# Interface mutations in a minibinder against an oomycete OB domain-containing protein

The target is an OB domain-containing protein from Oomycota.

Target sequence: MAAPRRGGSTAKAFIGQIYAALHASSRPTPTINGVDCSRLWIQGVVVETSGEGNQCTIDDGTGVLRLELKVFLKNAPPGVDARPQLGDYIMAIGPMQKGKEAAGAVRTLLAHQVVKLDAKLHREPMWFLEVIEYWTSVASTLTA

Starting binder sequence: MTEKELTKFLEKFIREGIKEIKKKENPEVDAMEFLSELFDAAKDSKEKLMIAAIFRKVWKELQ

Co-folded model of the target and the binder:
């Protein structure tokens, strides 16, 4: 019995995994390694921002993904500068924006949570280890 | 060098490095430095994934 795991868990993923999943299926929610990923946790470097600050683009080394920030910014505490800046290393959590797009189009995640992470030492290799660990753990629970 | 040959080389290199690191006073700090140096030498994300996967495997084997 190999049913997809559900129940509100947030899946750690590389941007490249997200694109592969969305290209392999007509479904709006990516399925990665048999898991429907209604909420994704991604991390990367901000490589582009919008002039209004309501969107940014991150690059995790495997691909680029746009973040829609309106919901996150609306819920941010007053007096806090929550907007990602070029070069920031951030995490973001949320669902993929619905819609099927042409191959190669930059996709958008609806960010519900964004955290600016200390851009110092070891962020990229640590994230690679974390994503690998996440999916290895998922595989062990799915093959009981 | 083929991918298979690269994988064997990296596993041997990483295993030897981790064995030395685990002899040290602060092995987790030195391990992250070592992994970061390997990432700096990697050509692309494919090599980074290979390095990270091997590193994780060896680290767990040698505990």
């Amino acid at each position: 019995m190999a049913a997809p795991r559900r129940g509100g868990s947030t899946a750690k993923a590389f941007i490249g995994q997200i694109y592969a999943a969305l290209h392999a299926s007509s479904r709006p929610t990516p399925t990665i390694n048999g898991v429907d990923c209604s909420r994704l946790w991604i991390q990367g470097v901000v490589v582009e921002t919008s002039g209004e600050g309501n969107q940014c683009t991150i690059d995790d080394g495997t691909g680029v993904l746009r973040l829609e920030l309106k919901v996150f910014l609306k819920n941010a505490p007053p007096g806090v500068d929550a907007r990602p800046q070029l070069g920031d290393y951030i995490m973001a959590i949320g669902p993929m924006q619905k819609g099927k797009e042409a191959a190669g189009a930059v996709r958008t995640l609806l960010a519900h949570q964004v955290v600016k992470l200390d851009a110092k030492l070891h962020r990229e290799p640590m994230w690679f280890l974390e994503v690998i660990e996440y999916w290895t753990s998922v595989a062990s629970t799915l093959t009981a | 060098m083929t991918e298979k040959e690269l994988t064997k080389f990296l596993e041997k290199f990483i295993r030897e490095g981790i064995k030395e690191i685990k002899k040290k006073e602060n092995p987790e700090v030195d391990a992250m430095e070592f992994l970061s140096e390997l990432f700096d030498a990697a050509k692309d994300s494919k090599e980074k994934l290979m390095i990270a996967a091997i590193f994780r495997k060896v680290w767990k084997e040698l505990q």

All structures and outcomes described here come from computational predictions evaluated at the binding interface, not from measurements.

## The start of helix 3

Binding with S45G is predicted to improve. Binder Ser45 hydrogen-bonds to the backbone of Gly61 and rests against Thr62, both in a target loop. Glycine only grazes target Gly61 and Phe128, but binder Ala52 now packs against Phe128. Removing the side chain may let helix 3 settle closer to the target. This variant becomes the working design.

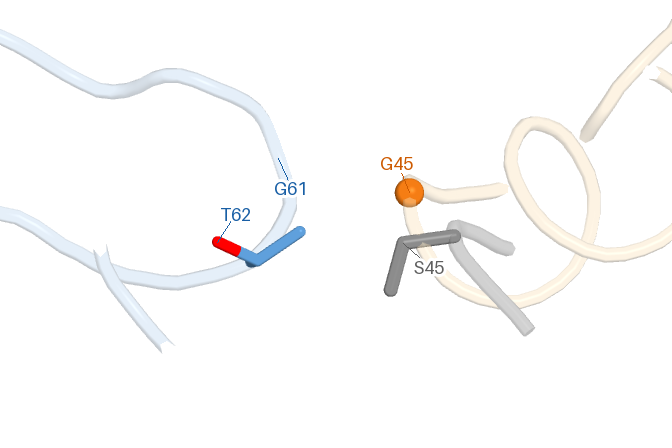
S45G is shown beside target Gly61 and Thr62, with the old side chain in gray, the new residue in orange and target residues in blue. The close-ups each come from a single predicted structure, whose polar contacts are dashed; the description keeps to bonds found in a majority of the models.

## The face of helix 2

On this prediction, F39K would make binding far weaker. Binder Phe39 lies against Glu124, Pro125 and Phe128 of a target helix, whereas the lysine variant has no reliable placement. Although lysine could in principle pair with Glu124, it probably cannot replace the ring's broad nonpolar surface. Phe39 stays.

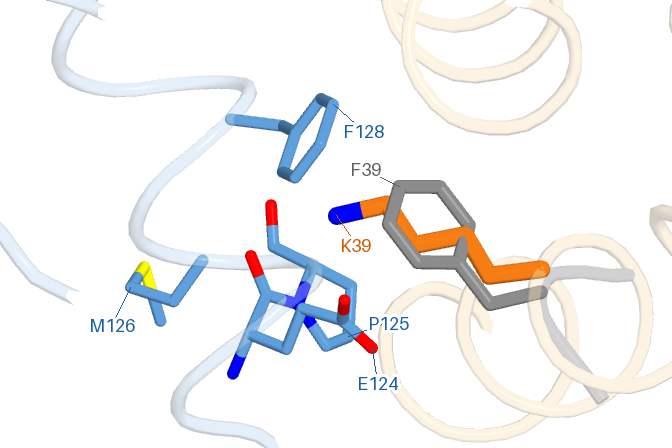
F39K is overlaid on the earlier design's pose, with target Glu124, Pro125, Met126 and Phe128.

The computed result for F39V is a large loss in affinity. No dependable bound arrangement emerges, and the mutation is dropped. Valine is nonpolar but short and branched near the backbone, so it plausibly cannot span the three target residues that phenylalanine covers.

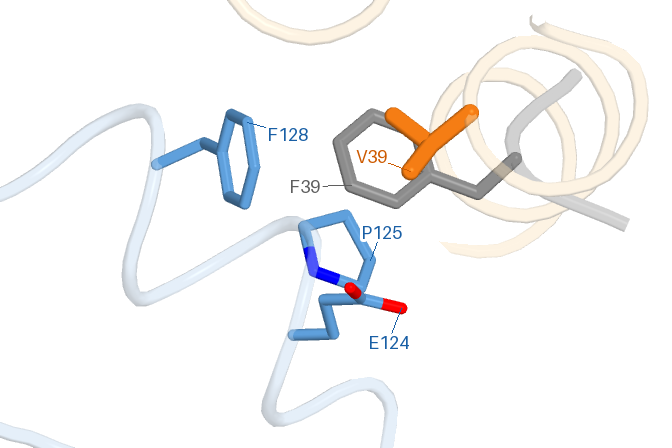
F39V is shown with target Glu124, Pro125 and Phe128.

The L35D form of the binder is predicted to grip the target far less tightly. Binder Leu35, one turn from Phe39, contacts target Pro125 and Leu129. The variant's position is uncertain, but burying a carboxylate against these nonpolar residues would likely be costly. Leu35 is retained.

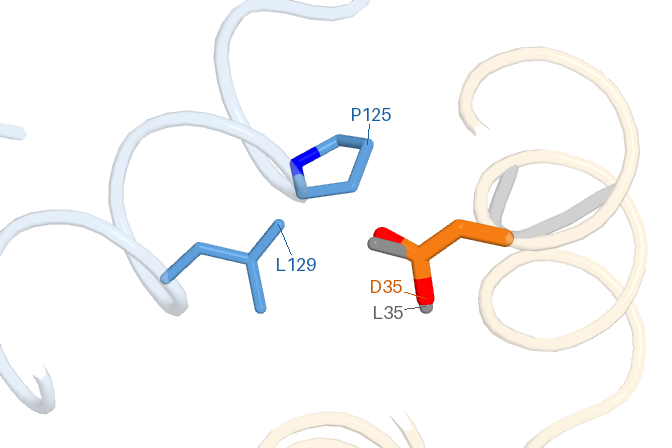
L35D is overlaid on the earlier design's pose, with target Pro125 and Leu129.

When modeled, E33L appears to impair binding. In the working design, binder Glu33 only brushes target His122, and leucine does the same. The contacts do not explain the loss, and Glu33 is kept.

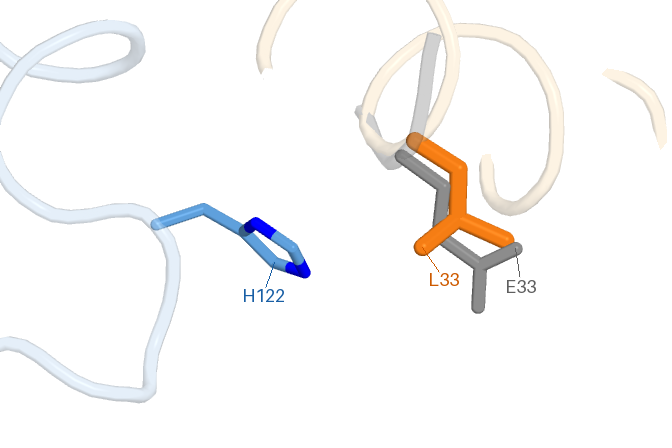
E33L is shown beside target His122.

## The body of helix 3 and a loop outside the interface

Binding with A52W is predicted to worsen sharply. Binder Ala52 sits against target Phe128, and the tryptophan variant cannot be placed with confidence. The bulky indole probably does not fit where a methyl group lies close to the target helix. Ala52 remains.

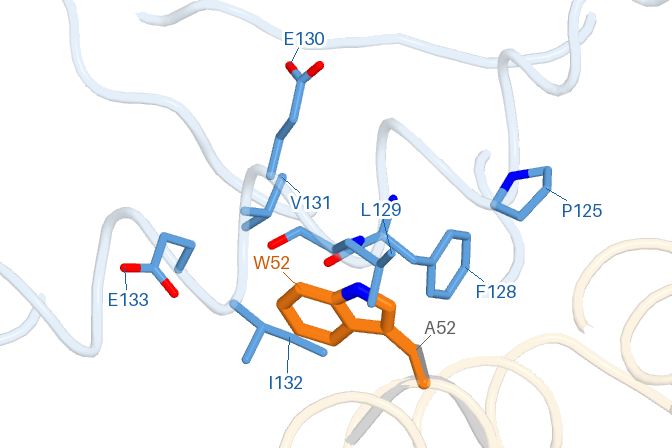
A52W is overlaid on the earlier design's pose, near target residues including Pro125, Phe128, Leu129 and Ile132.

On this prediction, R56K would leave binding about the same. Binder Arg56 forms a salt bridge with target Glu133 and contacts Ile132 and Thr136. Lysine loses the Thr136 contact but keeps the bridge and packs against Ile132 and Glu133, suggesting that either long, positive side chain serves. The working design keeps arginine.

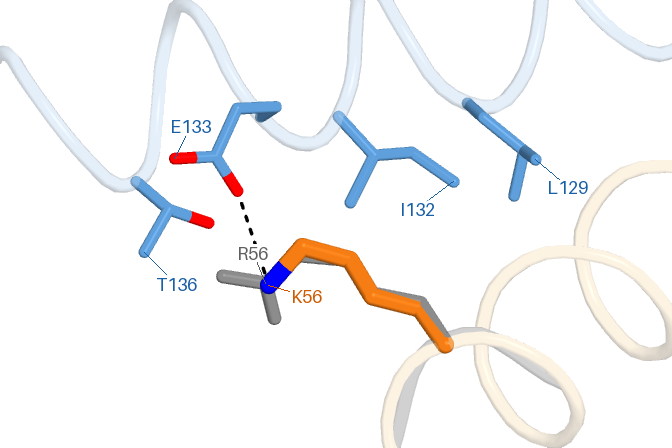
R56K is shown with target Leu129, Ile132, Glu133 and Thr136.

The computed result for A53T is a gain in affinity. At binder position 53, alanine and threonine both make only marginal contact with target Ile132, so the contacts offer no clear reason for the gain. A53T joins S45G in the working design.

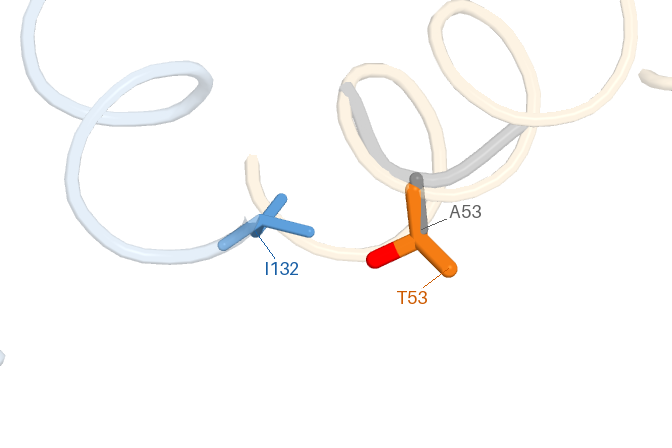
A53T is shown beside target Ile132.

The K24S form is expected to hold the target about as tightly as the working design. Position 24 lies in a binder loop, where neither lysine nor serine makes a lasting contact with the target, consistent with the neutral result. The mutation is not carried forward.

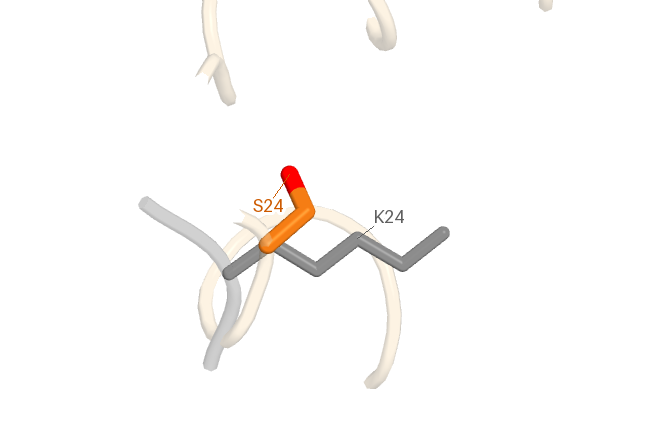
K24S is shown with no target residue close enough to be drawn.

## The surface around target Phe128 and Pro125

When modeled, K48P appears to impair binding severely. Binder Lys48, in helix 3, lies along target Glu124 and Phe128 and forms a salt bridge with Glu124. The proline variant has no trustworthy bound position. Proline removes the charge and also lacks the backbone amide hydrogen used in helical bonding, so lost contacts, a distorted helix or both could be responsible. Lys48 stays.

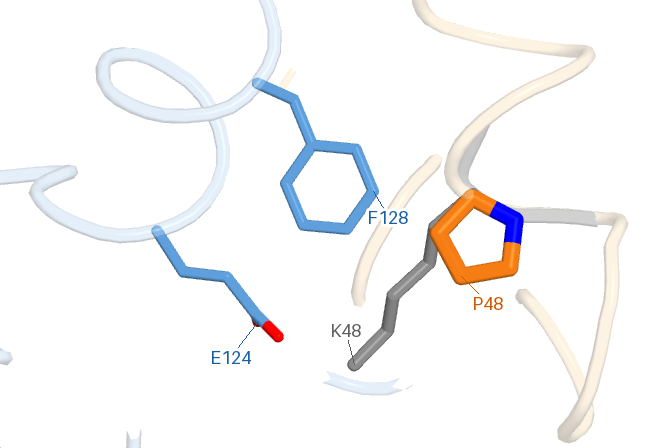
K48P is overlaid on the earlier design's pose, with target Glu124 and Phe128.

Binding with F39L is predicted to worsen greatly. The packing of binder Phe39 against target Glu124, Pro125 and Phe128 gives way to an uncertain complex. Leucine is larger than valine and well suited to helices, which suggests that this site needs the size or flat shape of the ring as well as its nonpolar character. The mutation is dropped.

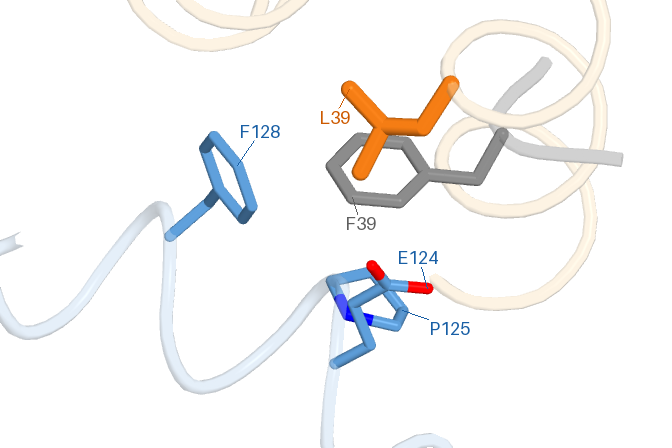
F39L is shown with target Glu124, Pro125 and Phe128.

On this prediction, L49I would make binding stronger. Binder Leu49, in helix 3, contacts target Phe14, Phe128 and Ile132. Isoleucine keeps only the two phenylalanines, and binder Arg56 also loses its contact with Ile132. The gain thus comes without added contacts, perhaps because branching nearer the backbone fits the two rings better. L49I enters the working design.

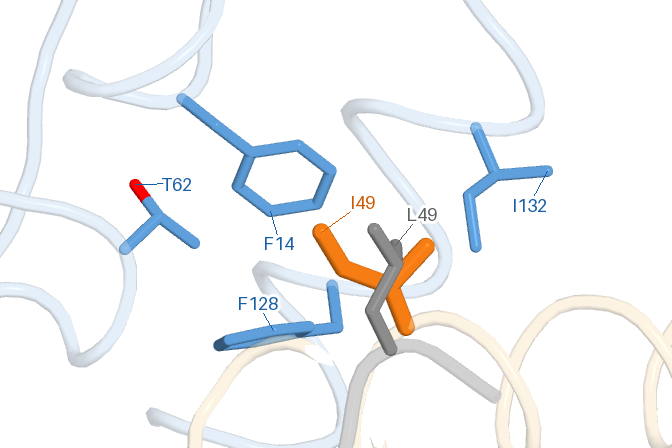
L49I is shown with target Phe14, Thr62, Phe128 and Ile132.

The computed result for M32F is a loss in affinity. Binder Met32, in helix 2, lies across target His122, Pro125 and Met126. Phenylalanine retains His122 and Met126 but loses Pro125, possibly because a rigid ring follows this surface less well than a flexible chain. Met32 is retained.

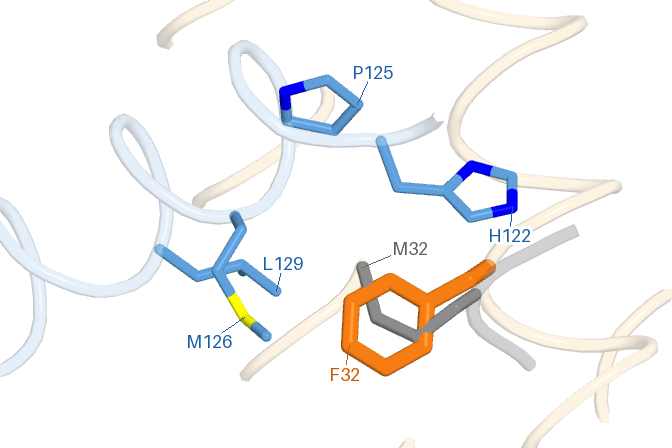
M32F is shown with target His122, Pro125, Met126 and Leu129.

The I49Y form is predicted to grip the target less tightly. Tyrosine keeps the contacts of binder Ile49 with target Phe14 and Phe128 and adds Ile132. However, a backbone-to-backbone hydrogen bond that the working design now makes between binder Gly45 and target Gly61 disappears. The larger side chain may hold the start of helix 3 away from the target loop. Ile49 remains.

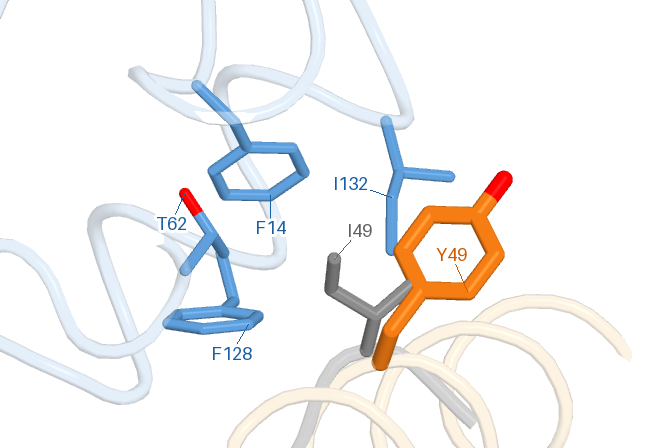
I49Y is shown with target Phe14, Thr62, Phe128 and Ile132.

When modeled, F39N appears to weaken binding greatly. Asparagine at binder position 39 still meets target Pro125 but gives up the ring's contacts with Glu124 and Phe128. As with lysine, valine and leucine, the likely cause is the loss of a broad aromatic face. Phe39 is kept.

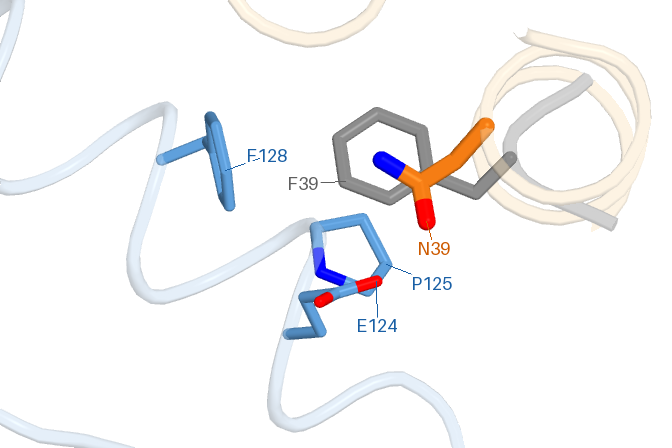
F39N is shown with target Glu124, Pro125 and Phe128.

Binding with A52D is predicted to become far weaker. In the current working design, binder Ala52 lightly touches target Phe128, Leu129 and Ile132, while the aspartate variant cannot be positioned reliably. Together with A52W, this suggests a tight, nonpolar space that tolerates neither bulk nor a buried negative charge. Ala52 stays.

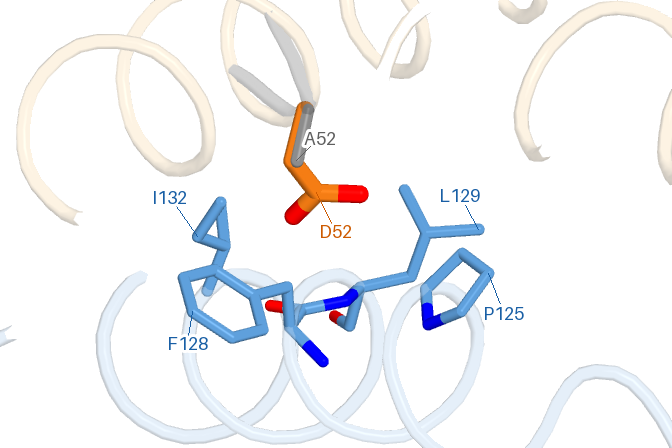
A52D is overlaid on the earlier design's pose, with target Pro125, Phe128, Leu129 and Ile132.

## The interface as a whole

The best design is S45G/L49I/A53T. It has a confidently modeled interface and is predicted to bind far better than the starting binder.

Final binder sequence: MTEKELTKFLEKFIREGIKEIKKKENPEVDAMEFLSELFDAAKDGKEKIMIATIFRKVWKELQ

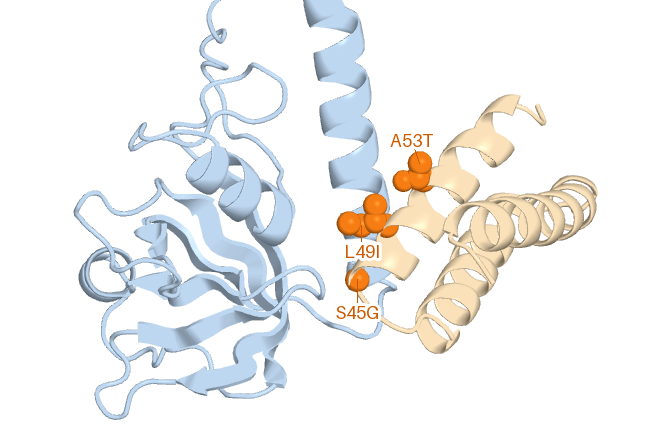
The final complex is shown with the target in pale blue, the binder in pale orange and the side chains that differ from the start as orange spheres.

The predictions favor a closely fitted nonpolar core against target Pro125, Phe128 and Leu129, extending to Phe14. On binder helix 2, this means the aromatic ring of Phe39, nonpolar Leu35 and flexible Met32. On helix 3, they favor a small Ala52, isoleucine over leucine or tyrosine at position 49, and glycine at position 45, where the binder backbone bonds to target Gly61. Binder Thr53 is preferred to alanine and Glu33 to leucine, for reasons the contacts do not reveal.

Around this core, positive binder side chains meet the target's glutamates: Lys48 pairs with Glu124, and Arg56 and Lys60 pair with Glu133, with lysine serving about equally at position 56. Binder Ser36 hydrogen-bonds to target His122, although its contribution, like that of Lys60, is untested.

The predictions weigh most heavily against replacing binder Phe39 with a nonaromatic residue, placing a negative charge at position 35 or 52, crowding position 52 with a large ring, and putting proline at position 48.